# A nanobody against thioredoxin, variant by variant

The surface this nanobody covers on thioredoxin from a Candidatus Saccharibacteria bacterium comprises a helix, the strands beside it and a nearby loop. Hydrophobic side chains lie along the helix and strands, bordered by lysines and glutamates.

Target sequence: MKLVILYRPLSEHGSKTEEFMREYRRIYPESKIEVIEIDTREGMAMASLYDVVQYPAILALRTDGSVADIWQGDNFPLMQEVLATTRT

Starting nanobody: QVQLVESGGGLVQAGGSLRLSCAASGATISDLGVTWFRQAPGKEREFVAAVTPGRDRTTYLPSVKGRFTISRDNAKNTVYLQMSSLKPEDTAVYYCGGLEVYFYDSDDLYFYWGQGTQVTVSS

Numbering is sequential along each chain, not an antibody scheme. In the starting design, the binder's framework and CDR2 meet the target helix, R41 to Y50. CDR3 reaches from that helix across the strands, at target K2, V4 and E34, to the loop from R62 to G65.

Every structure and effect here is computed by comparing modelled complexes, and none is measured. Each variant mutates the working design, the best binder so far, and is judged against it.

## Variant 1

The predicted effect of T59E, F103H and F111L is to reduce binding sharply. No reliable complex emerges. In the working design, F103 lies against target K2 and L61 to T63, and F111 against target I36, E42 and M46, while T59 only grazes the helix. Replacing both phenylalanines plausibly costs hydrophobic contact at both sites.

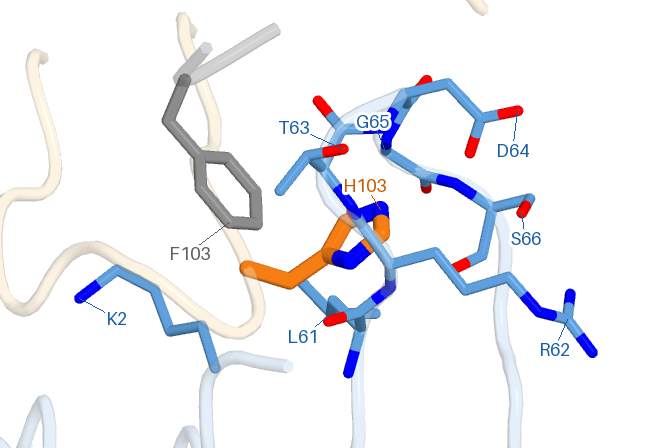
F103H on the earlier pose beside target K2 and L61 to S66, with the old side chain gray, the new one orange and target residues blue. The close-ups each come from a single predicted structure, whose polar contacts are dashed; the text goes by what most predictions agree on, which may be fewer bonds.

## Variant 2

On this prediction, T52P, V101I and D108K leave binding about the same. P52 loosens the contact with target L49, and I101 trades a backbone hydrogen bond to target G65 for contact with K2. K108 gives up a salt bridge to target K32 but removes a negative charge near E34. These changes may offset one another, and the starting design stays.

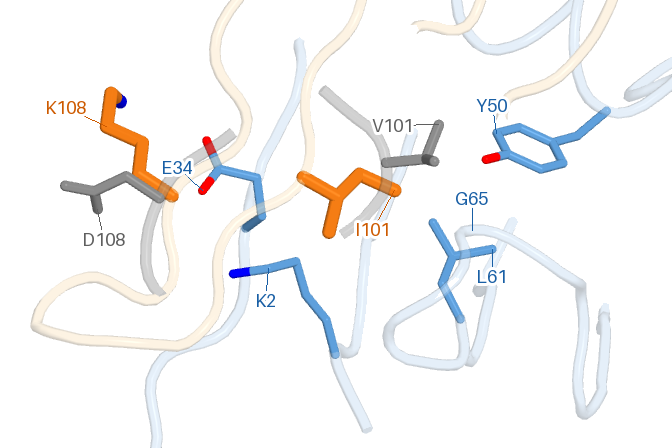
V101I and D108K near target K2, E34, L61 and G65.

## Variant 3

G33W, F103S and Y104T appear in the model to impair binding severely. The binder finds no convincing position. Serine and threonine remove aromatic rings that rested on the target loop around T63, while tryptophan adds bulk beside target L49. Either lost contact or crowding could be responsible.

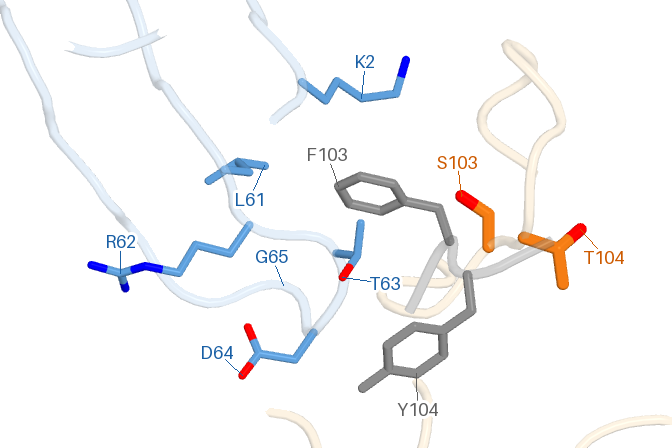
F103S and Y104T on the earlier pose, beside target K2 and L61 to G65.

## Variant 4

Introducing V34W, V51K and Y102R lowers the predicted affinity. Binder positions 34 and 51 remain marginal to target L49, and R102 loses the tyrosine's contact with target D64. Although CDR2 gains contacts, CDR3 loses its backbone hydrogen bonds to target T63 and G65 and its salt bridge to K32, suggesting that it sits less well.

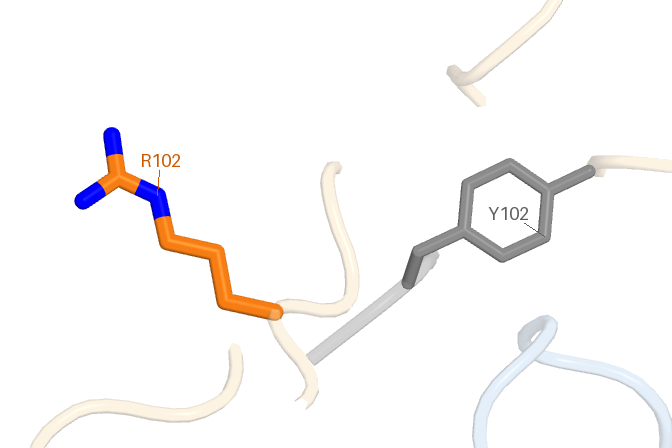
Y102R, with no target residue close enough to be drawn.

## Variant 5

What D107N, D108W and L109F do to predicted binding is weaken it greatly. The model yields no dependable arrangement. L109 normally nestles among target K2, V4, E34 and M46, where a rigid ring may not fit. Its neighbours also change: D108 supplied the salt bridge to target K32, and D107 a backbone hydrogen bond to K2.

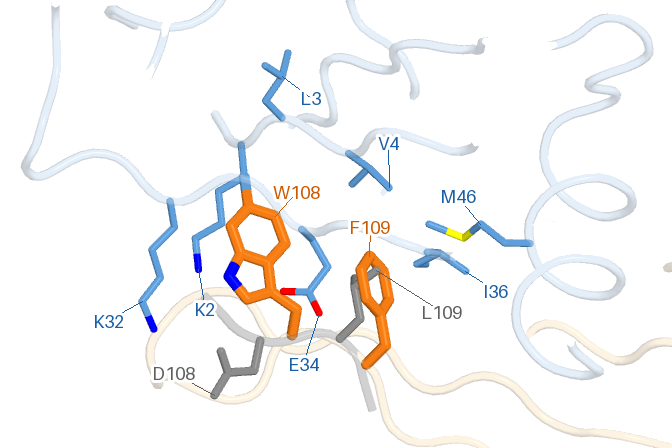
L109F and D108W near target K2, V4, K32, E34 and M46.

## Variant 6

With A50F, T52M and F111R, binding is expected to be much weaker. No trustworthy complex forms. The small A50 and T52 sit against target S48 and L49, so larger residues may crowd the helix. R111 also brings a charge to the largely hydrophobic site at target I36 and M46.

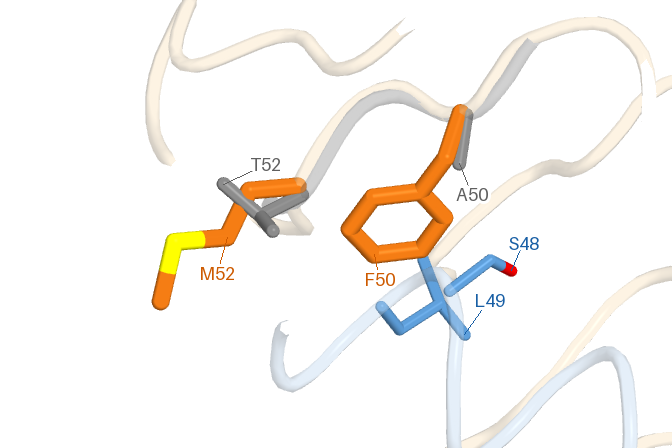
A50F and T52M on the earlier pose, beside target S48 and L49.

## Variant 7

V51F, T52V and L99F appear to impair modelled binding. F51 stays peripheral and V52 keeps the contact with target L49. F99 extends the leucine's reach from target L49 to M46 and Y50, but binder L109 loses M46. The ring may displace its neighbour; broader contact at one position need not improve the whole interface.

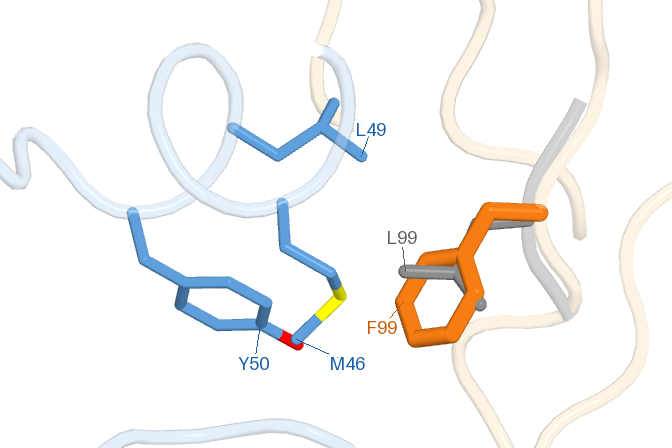
L99F against target M46, L49 and Y50.

## Variant 8

Introducing V101L, S106D and D108K raises the predicted affinity. L101 keeps the backbone hydrogen bond to target G65. D106 brings a negative charge to the fringe of target K2 and K32, while K108 replaces the negative charge near E34, at the cost of the K32 salt bridge. New hydrogen bonds join binder T52 to the target L49 backbone, and the binder L109 backbone to target E34.

The charges may now be better matched, but no mutation can be credited alone, and D108K also featured in the neutral variant 2. This variant becomes the working design.

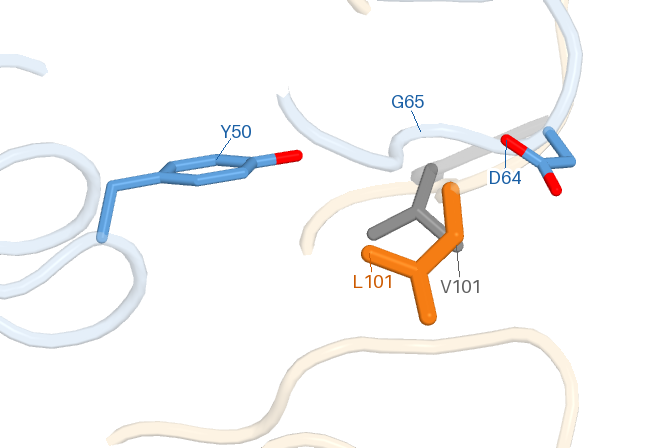
V101L near target Y50, D64 and G65.

## Variant 9

The computed effect of L101I, Y102D and F103E on binding is essentially nil. I101 and E103 touch target T63, but their predecessors' backbone hydrogen bonds are gone, and D102 leaves target D64. New contacts along the helix, including a hydrogen bond from binder T59 to the target S48 backbone, may compensate. F103 is evidently replaceable in some settings, though these mutations are not kept.

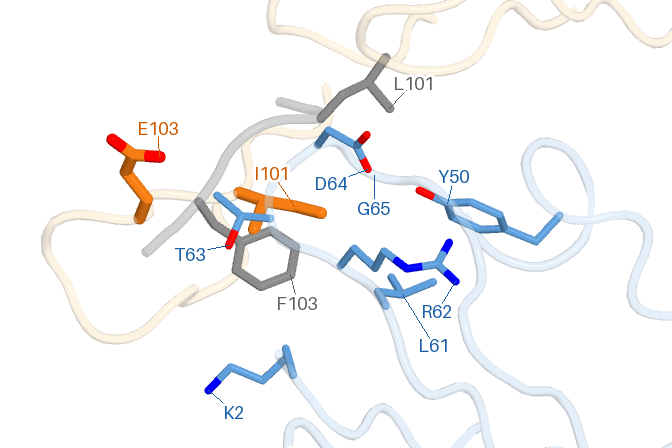
F103E and L101I near target K2 and L61 to G65.

## Variant 10

On this prediction, V34I, L101I and F103E make binding weaker. I34 still only brushes target L49. I101 shifts from target G65 to K2, and E103 retains only T63. Binder Y102 loses target D64 as well. Variant 9 shares both CDR3 mutations, so the difference lies with V34I or the absence of Y102D; the contacts do not settle which.

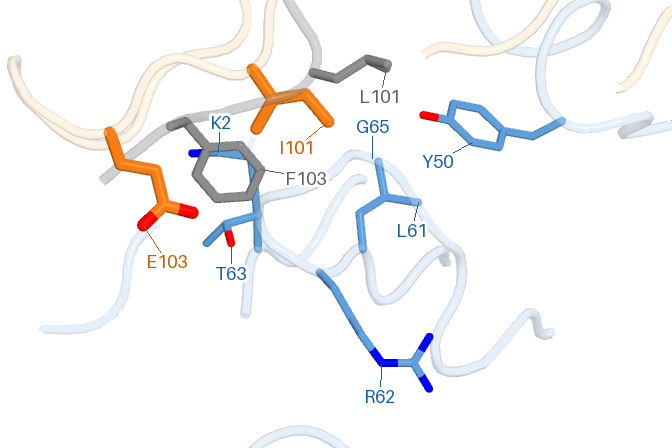
L101I and F103E near target K2, L61, T63 and G65.

## Variant 11

F103E, D107N and F111H appear to impair predicted binding badly. The binder has no well-defined placement. Since F103E allowed a complex in variants 9 and 10, suspicion falls on its companions. N107 removes a negative charge near target K2, and H111 puts a polar ring against target I36 and M46.

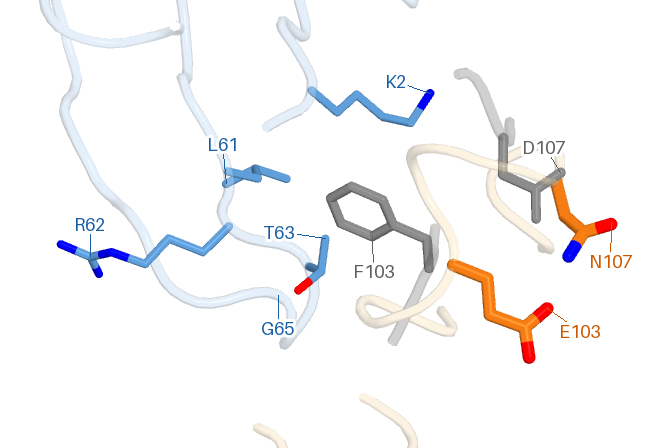
F103E and D107N on the earlier pose, near target K2 and L61 to T63.

## Variant 12

Introducing R55P, R57L and Y102L lowers the expected affinity. P55 gains contact with target S66, but leucine cannot reproduce the hydrogen bond from R57 to the target L49 backbone, and L102 no longer reaches target D64. Hydrogen bonds from binder T52 and L101 also disappear, so the loss of polar anchoring is a likely cause.

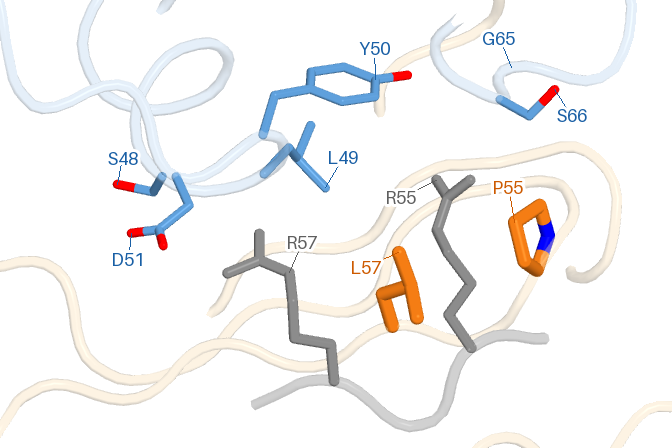
R57L and R55P near target S48 to D51, G65 and S66.

## Variant 13

The predicted effect of Y102F, F103Y and F111L is a steep fall in binding. Despite the conservative chemistry, no credible complex results. Y102F removes a hydroxyl near target D64, F103Y adds one near target L61, and F111L shrinks the side chain on target I36 and M46. F111L recurs from variant 1, which makes it a suspect without isolating it.

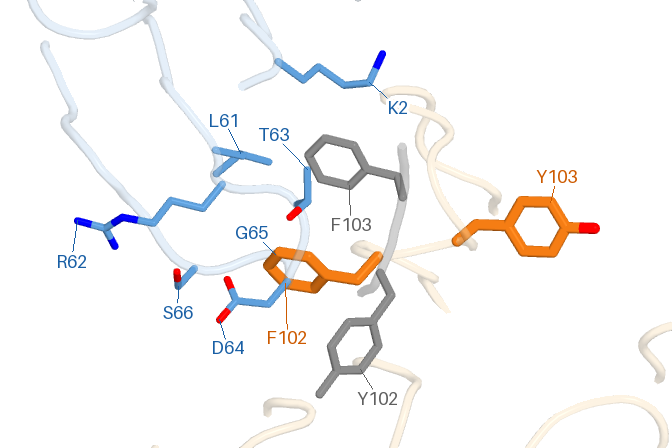
F103Y and Y102F on the earlier pose, beside target K2 and L61 to S66.

## Variant 14

With G33N, V51I and D106L, binding is predicted to be far weaker. The model cannot place the binder reliably. G33 and V51 only skim target L49, and D106 lies at the edge of target K2 and K32, so direct contacts explain little. Losing the glycine's flexibility or the aspartate's charge may matter.

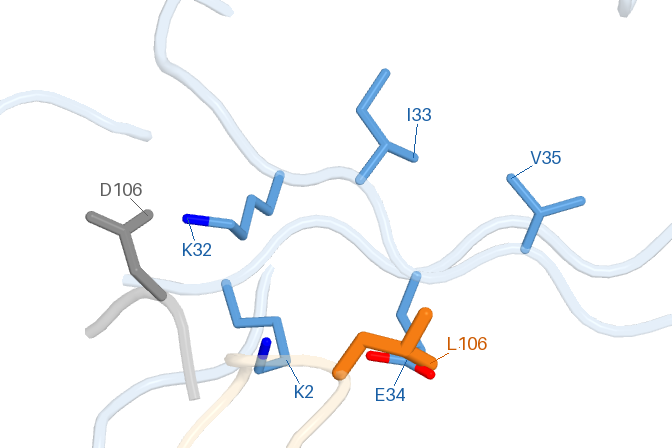
D106L on the earlier pose, near target K2 and K32 to V35.

## Variant 15

G33F, A50Q and T52W appear to damage modelled binding heavily. The complex is left undefined. All three enlarge small residues facing target S48 and L49, and W52 removes the hydroxyl that can bond to the L49 backbone. As in variant 6, crowding against the helix is a reasonable inference.

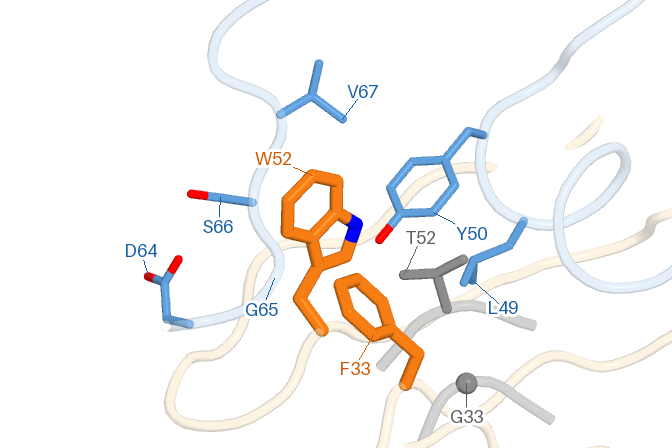
G33F and T52W near target L49, Y50 and D64 to V67.

## Variant 16

Introducing L99M, L101I and Y110K increases the predicted affinity. M99 spans target M46, L49 and Y50, as F99 did in variant 7, but binder L109 now keeps M46, perhaps because methionine is slimmer and more flexible. I101 adds close contact with target G65 while retaining the backbone hydrogen bond. K110, like the tyrosine, makes no lasting contact.

Binder K108 also settles against target E34, while T52 exchanges its hydrogen bond for simple contact with L49. The gain belongs to the combination, which becomes the working design.

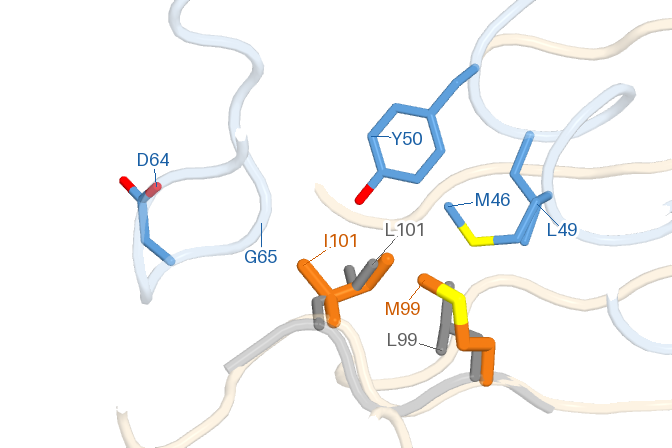
L99M and L101I near target M46, L49, Y50, D64 and G65.

## Variant 17

What I101V, Y102R and D105F do to predicted binding is essentially nothing. V101 keeps the backbone hydrogen bond to target G65, and R102 lies against target D64 as the tyrosine did. F105 loses the aspartate's hydrogen bond to the target M1 backbone, and binder K108 slips from target E34. These edge contacts seem dispensable here, and the working design is unchanged.

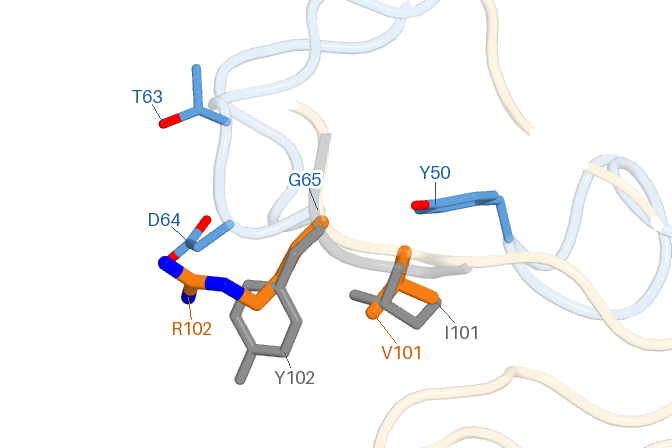
I101V and Y102R near target Y50 and T63 to G65.

## Variant 18

On this prediction, M99W, Y102N and D106S make binding much weaker. No convincing complex remains. Tryptophan may be too bulky for the space beside target M46, L49 and Y50. N102 also removes the ring on target D64, and S106 the negative charge near target K32, so the cause may be shared.

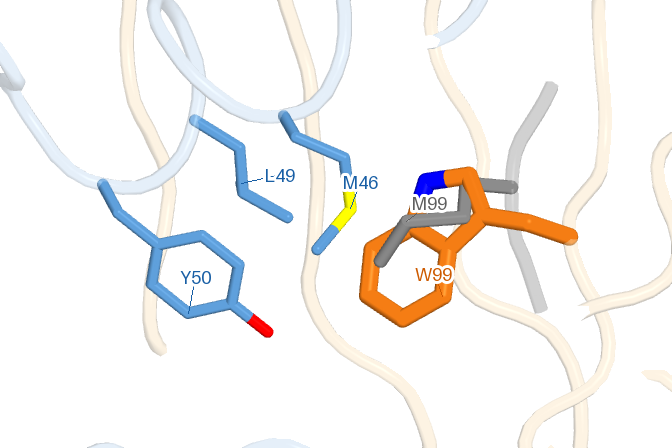
M99W beside target M46, L49 and Y50.

## Variant 19

M99Y, K108R and L109K appear to impair predicted binding greatly. Y99 forms hydrogen bonds to target K2 and E34, but neither R108 nor K109 holds a contact. The site on target V4 and M46 loses its leucine, and binder F103 withdraws from target L61 and R62. The new polar bonds apparently cannot repay the lost hydrophobic packing.

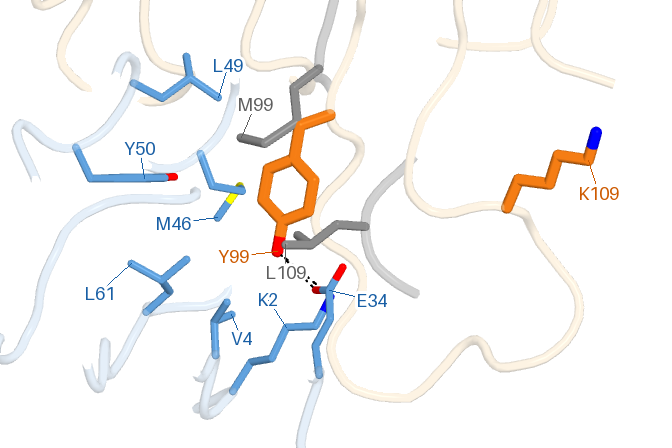
M99Y and L109K near target K2, V4, E34, M46 and L49.

## What the target favors

The best design is variant 16, which carries L99M, V101I, S106D, D108K and Y110K relative to the start. It is predicted to bind far better than the starting nanobody, with a moderately confident interface.

Final sequence: QVQLVESGGGLVQAGGSLRLSCAASGATISDLGVTWFRQAPGKEREFVAAVTPGRDRTTYLPSVKGRFTISRDNAKNTVYLQMSSLKPEDTAVYYCGGMEIYFYDDDKLKFYWGQGTQVTVSS

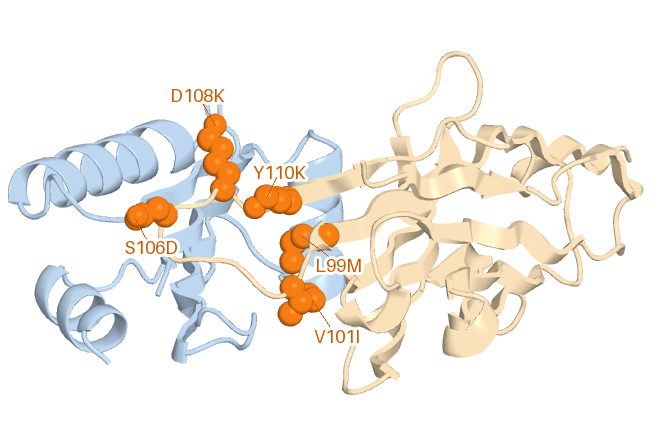
The final complex, with the target pale blue, the binder pale orange and the side chains that differ from the start as orange spheres.

The predictions favor a hydrophobic CDR3 core: phenylalanine at 111 against target I36 and M46, leucine at 109 against target V4 and M46, and a flexible methionine at 99 along the helix. Every variant altering 109 or 111 fares far worse, as does or nearly so every one with an aromatic at 99, although these mutations are never tested alone. Framework F37, F47 and W113 cover the helix but are not varied.

At the target loop, the predictions favor an aliphatic residue at binder 101 and phenylalanine at 103, with backbone hydrogen bonds to target G65 and T63. Binder positions 102 and 105 can tolerate change. Near target K32 and E34, the favored pairing is binder D106 with K108.

The choices to avoid, on these predictions, are bulk at binder 33, 50 and 52 where they face target S48 and L49, rings at 99, and polar or charged replacements at 109 and 111.